The target is bis(5'-nucleosyl)-tetraphosphatase (symmetrical) from Ferroacidibacillus organovorans: MMEEIKKRVKARLSPHRFAHVEGVAKTAVKLAAIHGIDEKRAELAAWLHDYYREDSRESLVHLAEEVAFVIGEQPTPLLHGPLMAARLSLDFGIDDSEVREAIAVHTIGDPAMGPVAQVLFVADLIEPGRTFASARPVRAVAERDLARAVAMTADATIEHLLSAHLPIAKETVALRNLIWKRIDETT

The starting design is a minibinder of 68 residues: DDDDDDFSDEEDDEYVEVLKKQMNEIDKYNALDVRWIIYELEQDDFGLNPSARRRVLRKARRVLARLQ

The two are predicted to dock like this:
């Protein structure tokens, strides 16, 4: 199953995006192992999270119609995760709710997201191929404090979007507010 | 130039053509998608060599200006 998934991902993505996916998968498995989170689910979610990342909006519309997935006014780069999650059963025969959740929310996060989703959310920012300045502080904490890494990842996302004058999702804001409140309450 | 440059040029052309296709489709839809691509290029999200990245950034910025 995993080897077939890797072949399909390689065939769909540019070599650069495929290398990113490899990096995310390795990072997600490592973080999952360190934090006692399901490594196989983390690996599976990581390999599939960007499957539709390089599809055109026209292609995404056709794919969405097949599964009754509703495309609203979101920009194209925010559609690939939710659409892959909606198509997991059809395209890959995968019905795991934790894998589906992780893929669905990996770009914007969600305040209720579970451990597999948290691992993927962080791994997507900190995998070794990422050169973002914001990745460095998150890498420094991710192995010892996953919750803090998640909050810092959400903060980095918000900072990037502010600098580019791009829309900020309510879910990202709610996620970082919830976790920083929890951290403050335990320190 | 040498023979390695010919192979490298083919790889650069492949990635540049993928990005051109994306920008043409995004240009059809709205400026927001183009601003997102510019942001990703500035973060080196596509892994282009510096010369190719500068060329694609210039093209993306011209596309954005045309949409505004």
């Amino acid at each position: 199953m995993m080897e077939e998934i890797k072949k399909r991902v390689k065939a769909r993505l540019s070599p650069h995006r495929f290398a990113h996916v490899e990096g995310v998968a390795k990072t997600a498995v490592k973080l999952a192992a360190i934090h006692g989170i399901d490594e196989k689910r983390a690996e599976l979610a990581a390999w599939l999270h960007d499957y539709y990342r390089e599809d055109s909006r026209e292609s995404l519309v056709h794919l969405a119609e097949e599964v009754a997935f509703v495309i609203g006014e979101q920009p194209t780069p925010l559609l690939h995760g939710p659409l892959m999650a909606a198509r997991l059963s059809l395209d890959f025969g995968i019905d795991d709710s934790e894998v589906r959740e992780a893929i669905a929310v990996h770009t914007i996060g969600d305040p209720a997201m579970g451990p597999v989703a948290q691992v993927l959310f962080v791994a997507d920012l900190i995998e070794p191929g990422r050169t973002f300045a914001s990745a460095r502080p998150v890498r420094a904490v991710a192995e010892r404090d996953l919750a803090r890494a998640v909050a810092m990842t959400a903060d980095a996302t918000i900072e990037h979007l502010l600098s580019a004058h791009l829309p900020i999702a309510k879910e990202t804001v709610a996620l970082r507010n919830l976790i920083w409140k929890r951290i403050d309450e335990t320190t | 130039d040498d023979d390695d440059d010919d192979f490298s040029d083919e790889e650069d052309d492949e990635y540049v053509e993928v990005l051109k296709k994306q920008m043409n489709e995004i240009d059809k839809y709205n400026a927001l998608d183009v601003r997102w691509i510019i942001y990703e290029l500035e973060q080196d999200d596509f892994g282009l060599n510096p010369s190719a990245r500068r060329r694609v950034l210039r093209k993306a910025r011209r596309v954005l200006a045309r949409l505004q």

The site on the target spans helices and loops. It offers basic residues (R17, R53, R130), acidic ones (E54, D55, E58), histidines (H16, H160, H165) and nonpolar side chains (P75, P77, L78, F132, L161, A164, L166, P167). Every structure and outcome here is a computed view of the interface, not a laboratory measurement.

Each step makes one or more substitutions in the working design, the best binder so far. At first that is the starting design, which cannot be placed reliably on the target.

## Step 1: E40->D

E40->D is expected to leave binding about as it is. The substitution shortens an acidic side chain in the binder's third helix while keeping its charge. Neither version settles convincingly on the target, so there are no contacts to compare, and E40 stays.

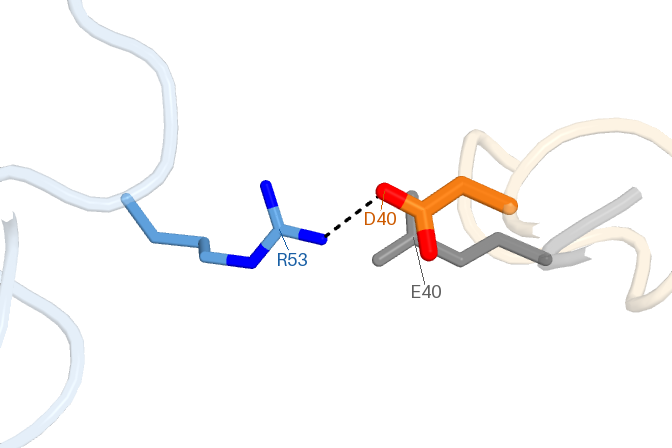
E40->D is shown near target R53, with the old side chain in gray, the new one in orange and the target in blue. In every panel, a dashed line is a polar contact in that particular model; the text counts only contacts that most of the models share.

## Step 2: D44->G

Adding D44->G to the binder should make binding tighter. The binder now takes a definite position, and the backbone of this loop residue hydrogen bonds to target H16. Glycine allows backbone angles that other residues find costly, which may help the loop fit, though removing a charge could also matter. G44 joins the working design.

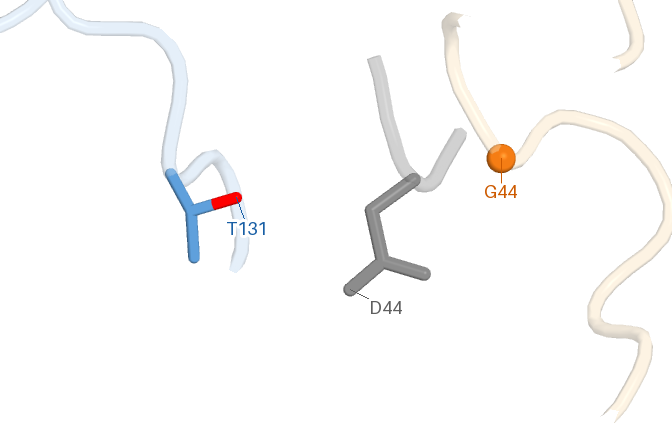
D44->G is shown beside target T131.

## Step 3: E40->Y

With E40->Y, predicted binding is diminished. In the working design, E40 forms a salt bridge with target R53 and rests against target P77. Tyrosine is bulkier and cannot supply the charge, which may explain why the binder's placement becomes uncertain. E40 is kept.

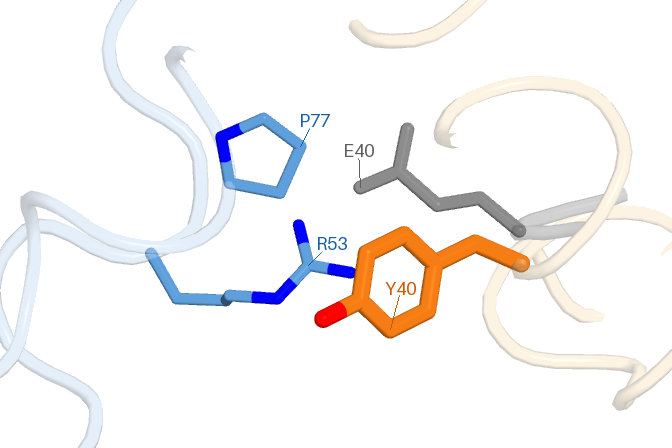
E40->Y is shown with target R53 and P77.

## Step 4: Q43->M

Modelled affinity after Q43->M is essentially unchanged. Binder Q43, in the third helix, lies against target F132. Methionine keeps that contact and reaches target H160, while binder K21 gains contact with target S56. Extra contacts evidently need not make a better design, and Q43 remains.

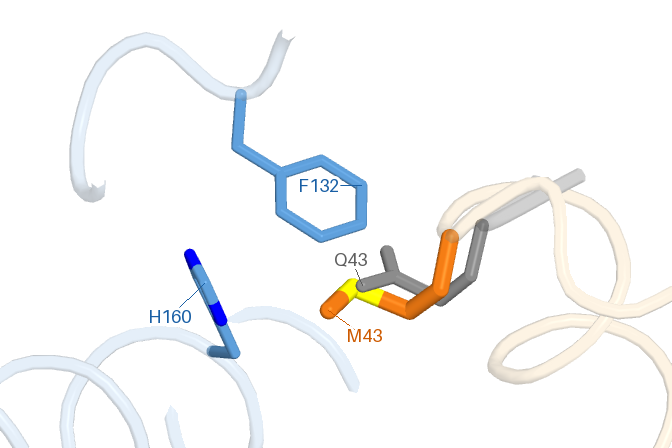
Q43->M is shown with target F132 and H160.

## Step 5: G47->D

There is reason to expect that G47->D makes binding weaker. This loop glycine only grazes target H16, and with aspartate the complex has no dependable arrangement. So slight a contact explains little, although the loop may need glycine's flexibility or small size. G47 stays.

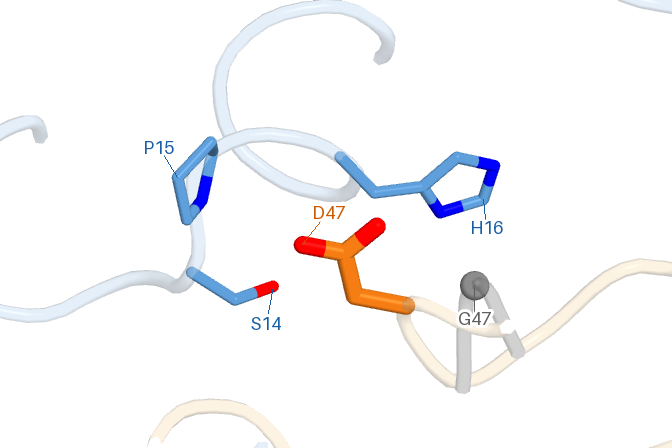
G47->D is shown with target S14, P15 and H16.

## Step 6: D13->P/D45->E

With D13->P/D45->E, the new binder is predicted to outperform the working design by a wide margin. Both positions lie in loops. Binder D45 already forms salt bridges with target R17 and R53. Glutamate, one methylene longer, keeps these and adds a salt bridge to target R130 and a backbone hydrogen bond to R17. Elsewhere, binder V16 now meets target E54, and binder V18 meets target D55 and S56.

Position 13 has no lasting contact with the target before or after, though proline could stiffen its loop. Glutamate's reach is a tempting explanation, but neither substitution is tested alone. Both are carried forward.

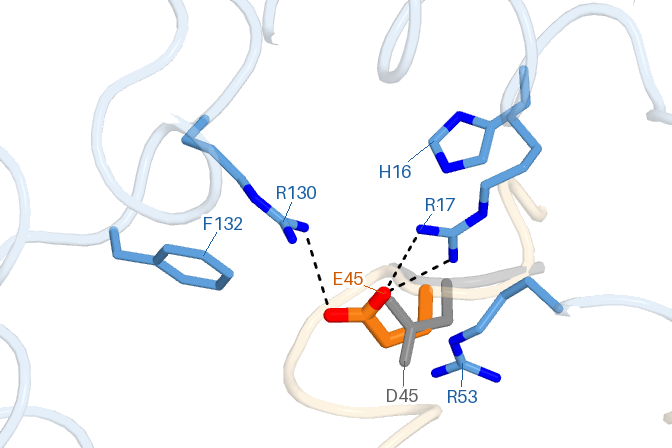
D45->E is shown with target H16, R17, R53, R130 and F132.

## Step 7: L32->V/R35->W

L32->V/R35->W is expected to weaken binding greatly. In the binder's third helix, L32 leans on target P167, while R35 just brushes target A164, H165 and L166. The variant can no longer be placed with confidence. Valine is shorter and less suited to a helix, and tryptophan puts a rigid ring where a flexible, charged chain stood. Either or both could be responsible, and neither is kept.

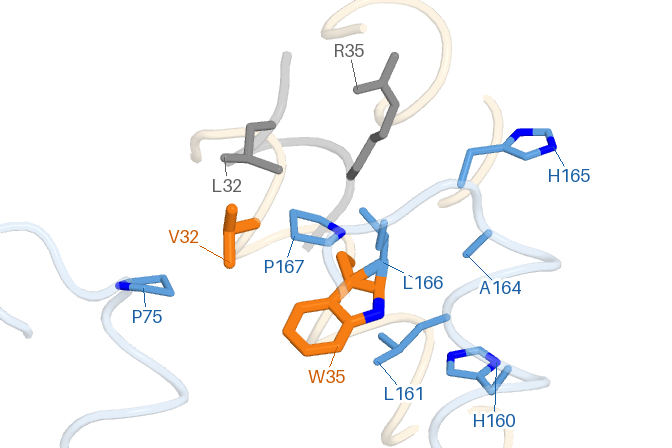
L32->V/R35->W is shown with nearby target residues, including A164, H165, L166 and P167.

## Step 8: E45->W

Introducing E45->W should make binding much weaker. The loop glutamate pairs with target R17, R53 and R130, whereas the tryptophan variant finds no clear position on the target. A large neutral ring cannot balance this cluster of positive charge and may also crowd it. The working design retains E45.

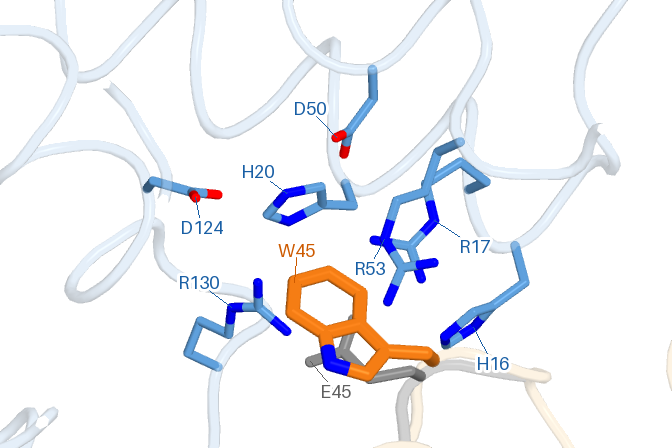
E45->W is shown among target residues including R17, D50, R53, D124 and R130.

## Step 9: Q43->I

For the Q43->I mutant, computed binding is diminished. Isoleucine still touches target F132, but binder V16 and V18 lose their contacts with target E54, D55 and S56. Since methionine is tolerated here, nonpolar character alone is an unlikely cause. Isoleucine branches close to the backbone, unlike glutamine or methionine, and may shift how the helix sits. Q43 stays.

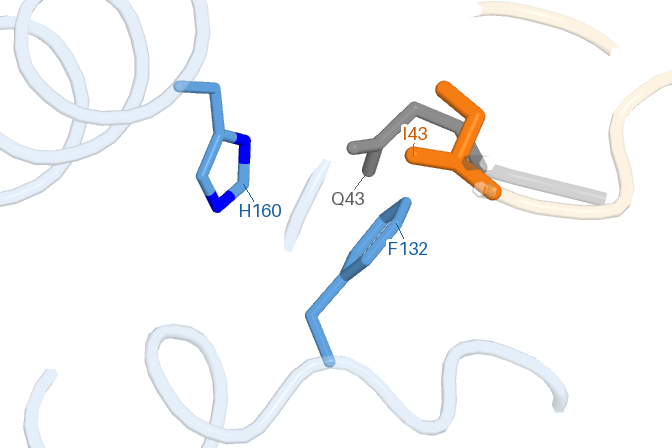
Q43->I is shown with target F132 and H160.

## Step 10: Y39->K

Predicted affinity after Y39->K is sharply reduced. From the third helix, the tyrosine ring covers target H160, L161, A164 and L166. With lysine, no reliable binding arrangement emerges. This largely nonpolar patch probably suits a broad ring better than a narrow chain whose charged tip prefers water. The substitution is dropped.

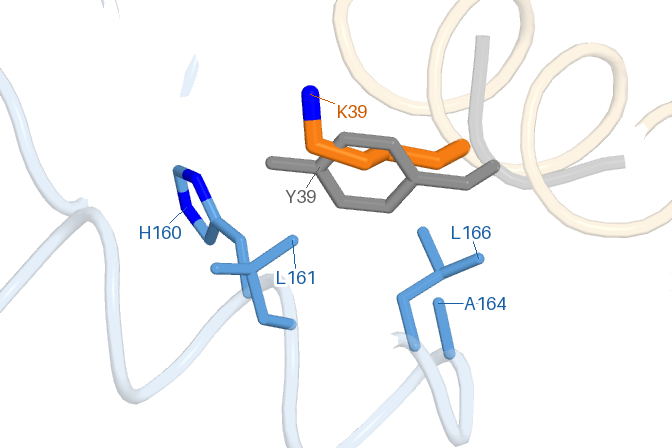
Y39->K is shown with target H160, L161, A164 and L166.

## Step 11: W36->Y

There is reason to expect that W36->Y makes binding far weaker. Binder W36, a helical turn from position 39, spreads across target P75, L78, L161, L166 and P167. Tyrosine keeps P75 and L166 and picks up target P77, but loses the others. Binder V16 and V18 also let go of target E54, D55 and S56. The smaller ring seems unable to span this hydrophobic surface, and W36 is retained.

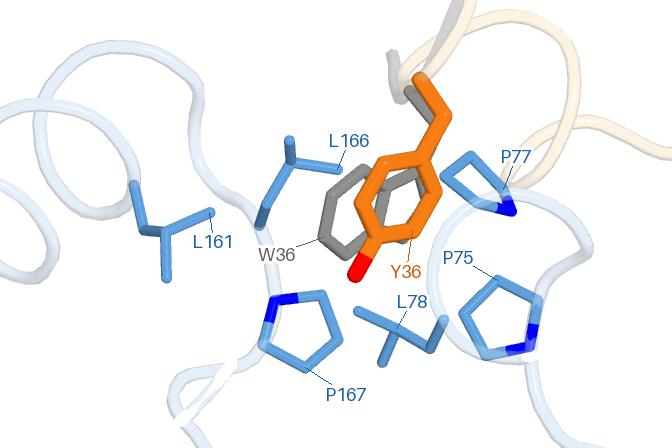
W36->Y is shown with target P75, P77, L78, L161, L166 and P167.

## Step 12: Y39->F

If Y39->F goes ahead, the resulting binder is expected to outperform the working design. Phenylalanine lacks only tyrosine's hydroxyl and touches the same target residues: H160, L161, A164 and L166. Nearby, binder R35 gains a hydrogen bond to the backbone of target H165.

Together with the lysine result, this suggests that the ring does the useful work. Removing the hydroxyl may spare the cost of partly burying a polar group. F39 enters the working design.

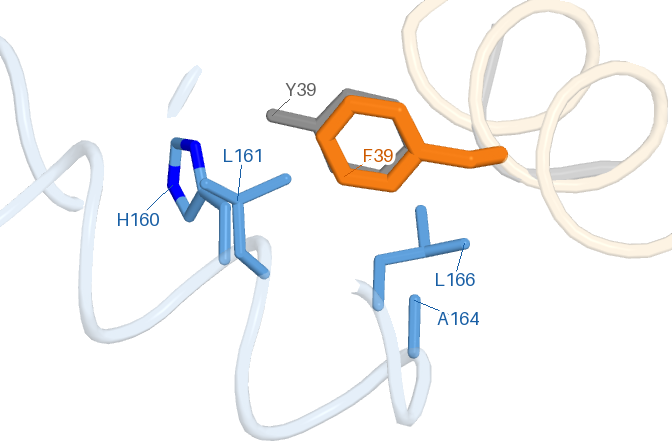
Y39->F is shown with target H160, L161, A164 and L166.

## Step 13: W36->Y

W36->Y, now made alongside F39, is expected to weaken binding. Here tryptophan contacts target P75, P77, L78, L161, L166 and P167, of which tyrosine holds only P75, L166 and P167. The setback is smaller than in step 11, but L78 and L161 are lost both times, suggesting that reaching them takes the larger ring. W36 stays.

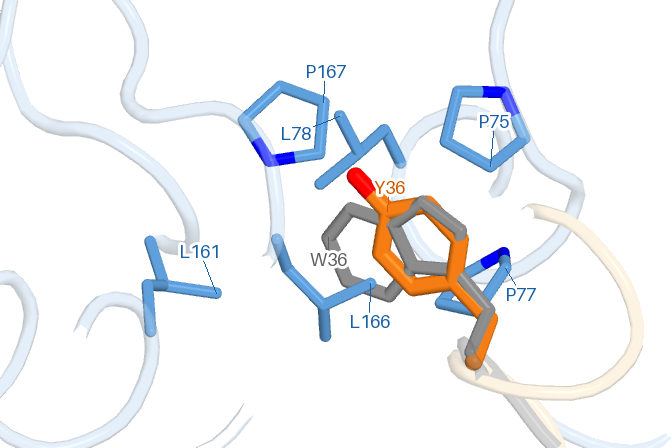
W36->Y is shown against target P75, P77, L78, L161, L166 and P167.

## Step 14: Q22->I

Putting Q22->I into the binder should make binding much weaker. Q22, in the second helix, only skims target T76, and isoleucine has no persistent contact, so the local contacts do not explain the result.

The changes appear elsewhere. Binder E14 and L32 gain contacts with target P15 and P75 respectively, and binder D33 forms a salt bridge with target R57. Meanwhile binder V16 leaves target E54, and binder V18 and K21 leave target S56. The binder may have shifted into a less favorable position. Q22 is kept.

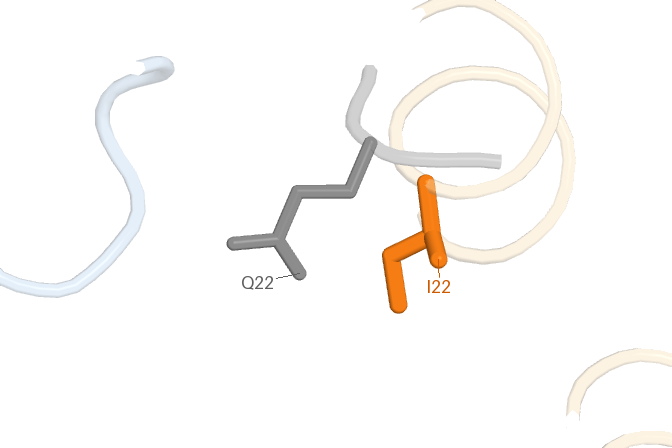
Q22->I is shown with the old binder superimposed on the new pose, and no target residue is near enough to draw.

## Step 15: E14->D/W36->Y

With E14->D/W36->Y, modelled binding is greatly diminished. Binder position 14, in a loop, has no consistent target contact with either acid. Y36 touches target P75, P77 and L166 but gives up L78, L161 and P167, and binder V18 and K21 lose target S56. This resembles the earlier results for W36->Y, although E14->D may add to the loss. Neither substitution is adopted.

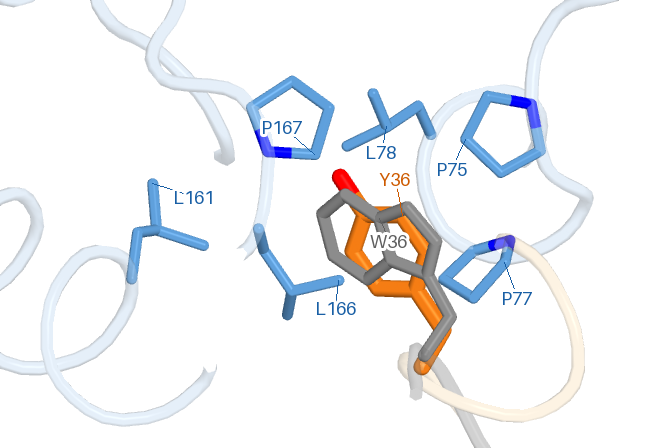
W36->Y is shown with target P75, P77, L78, L161, L166 and P167.

## The final design

The best design overall comes from step 12: DDDDDDFSDEEDPEYVEVLKKQMNEIDKYNALDVRWIIFELEQGEFGLNPSARRRVLRKARRVLARLQ

It carries D13->P/Y39->F/D44->G/D45->E. Its interface is modelled with confidence, and it is predicted to bind far better than the starting design.

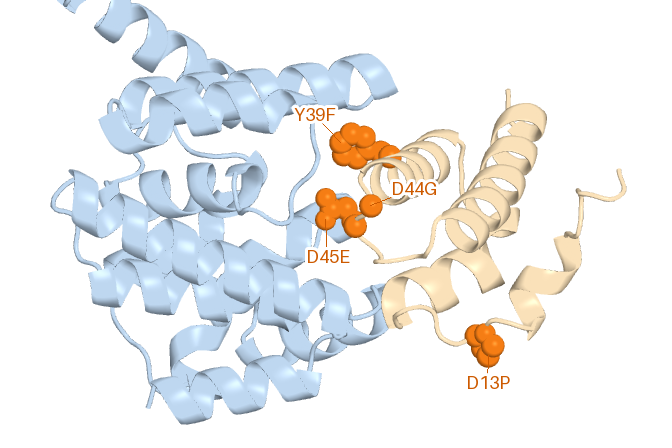
The whole final complex is shown with the target in pale blue, the binder in pale orange and the side chains that differ from the start as orange spheres.

## What this target wants

The predictions favor a binder helix that lays aromatic rings on the nonpolar surface around target L161 and L166: tryptophan at position 36 and phenylalanine at 39. Beside them, binder L32 meets target P167, and binder R35 hydrogen bonds to the backbone of target H165. At binder position 43, next to target F132, unbranched glutamine and methionine do about equally well.

They also favor acidic residues facing the target's arginines, with binder E40 pairing with R53 and binder E45 with R17, R53 and R130. In the loop around E45, glycine is preferred to aspartate at 44 and 47. Binder V16, V18 and K21 extend the interface to target E54, D55, S56 and E58, including a backbone hydrogen bond from V18 to E54 and a salt bridge from K21 to E58. These last binder positions are never substituted, but several poorer variants lose contacts there.

The predictions argue against replacing the glutamates at binder positions 40 and 45 with aromatics, shrinking the ring at 36, or placing lysine at 39 or isoleucine at 43. They also disfavor L32->V/R35->W as a pair. Finally, avoid assuming that a lightly contacting residue is free to change, since both Q22->I and G47->D reduce predicted binding.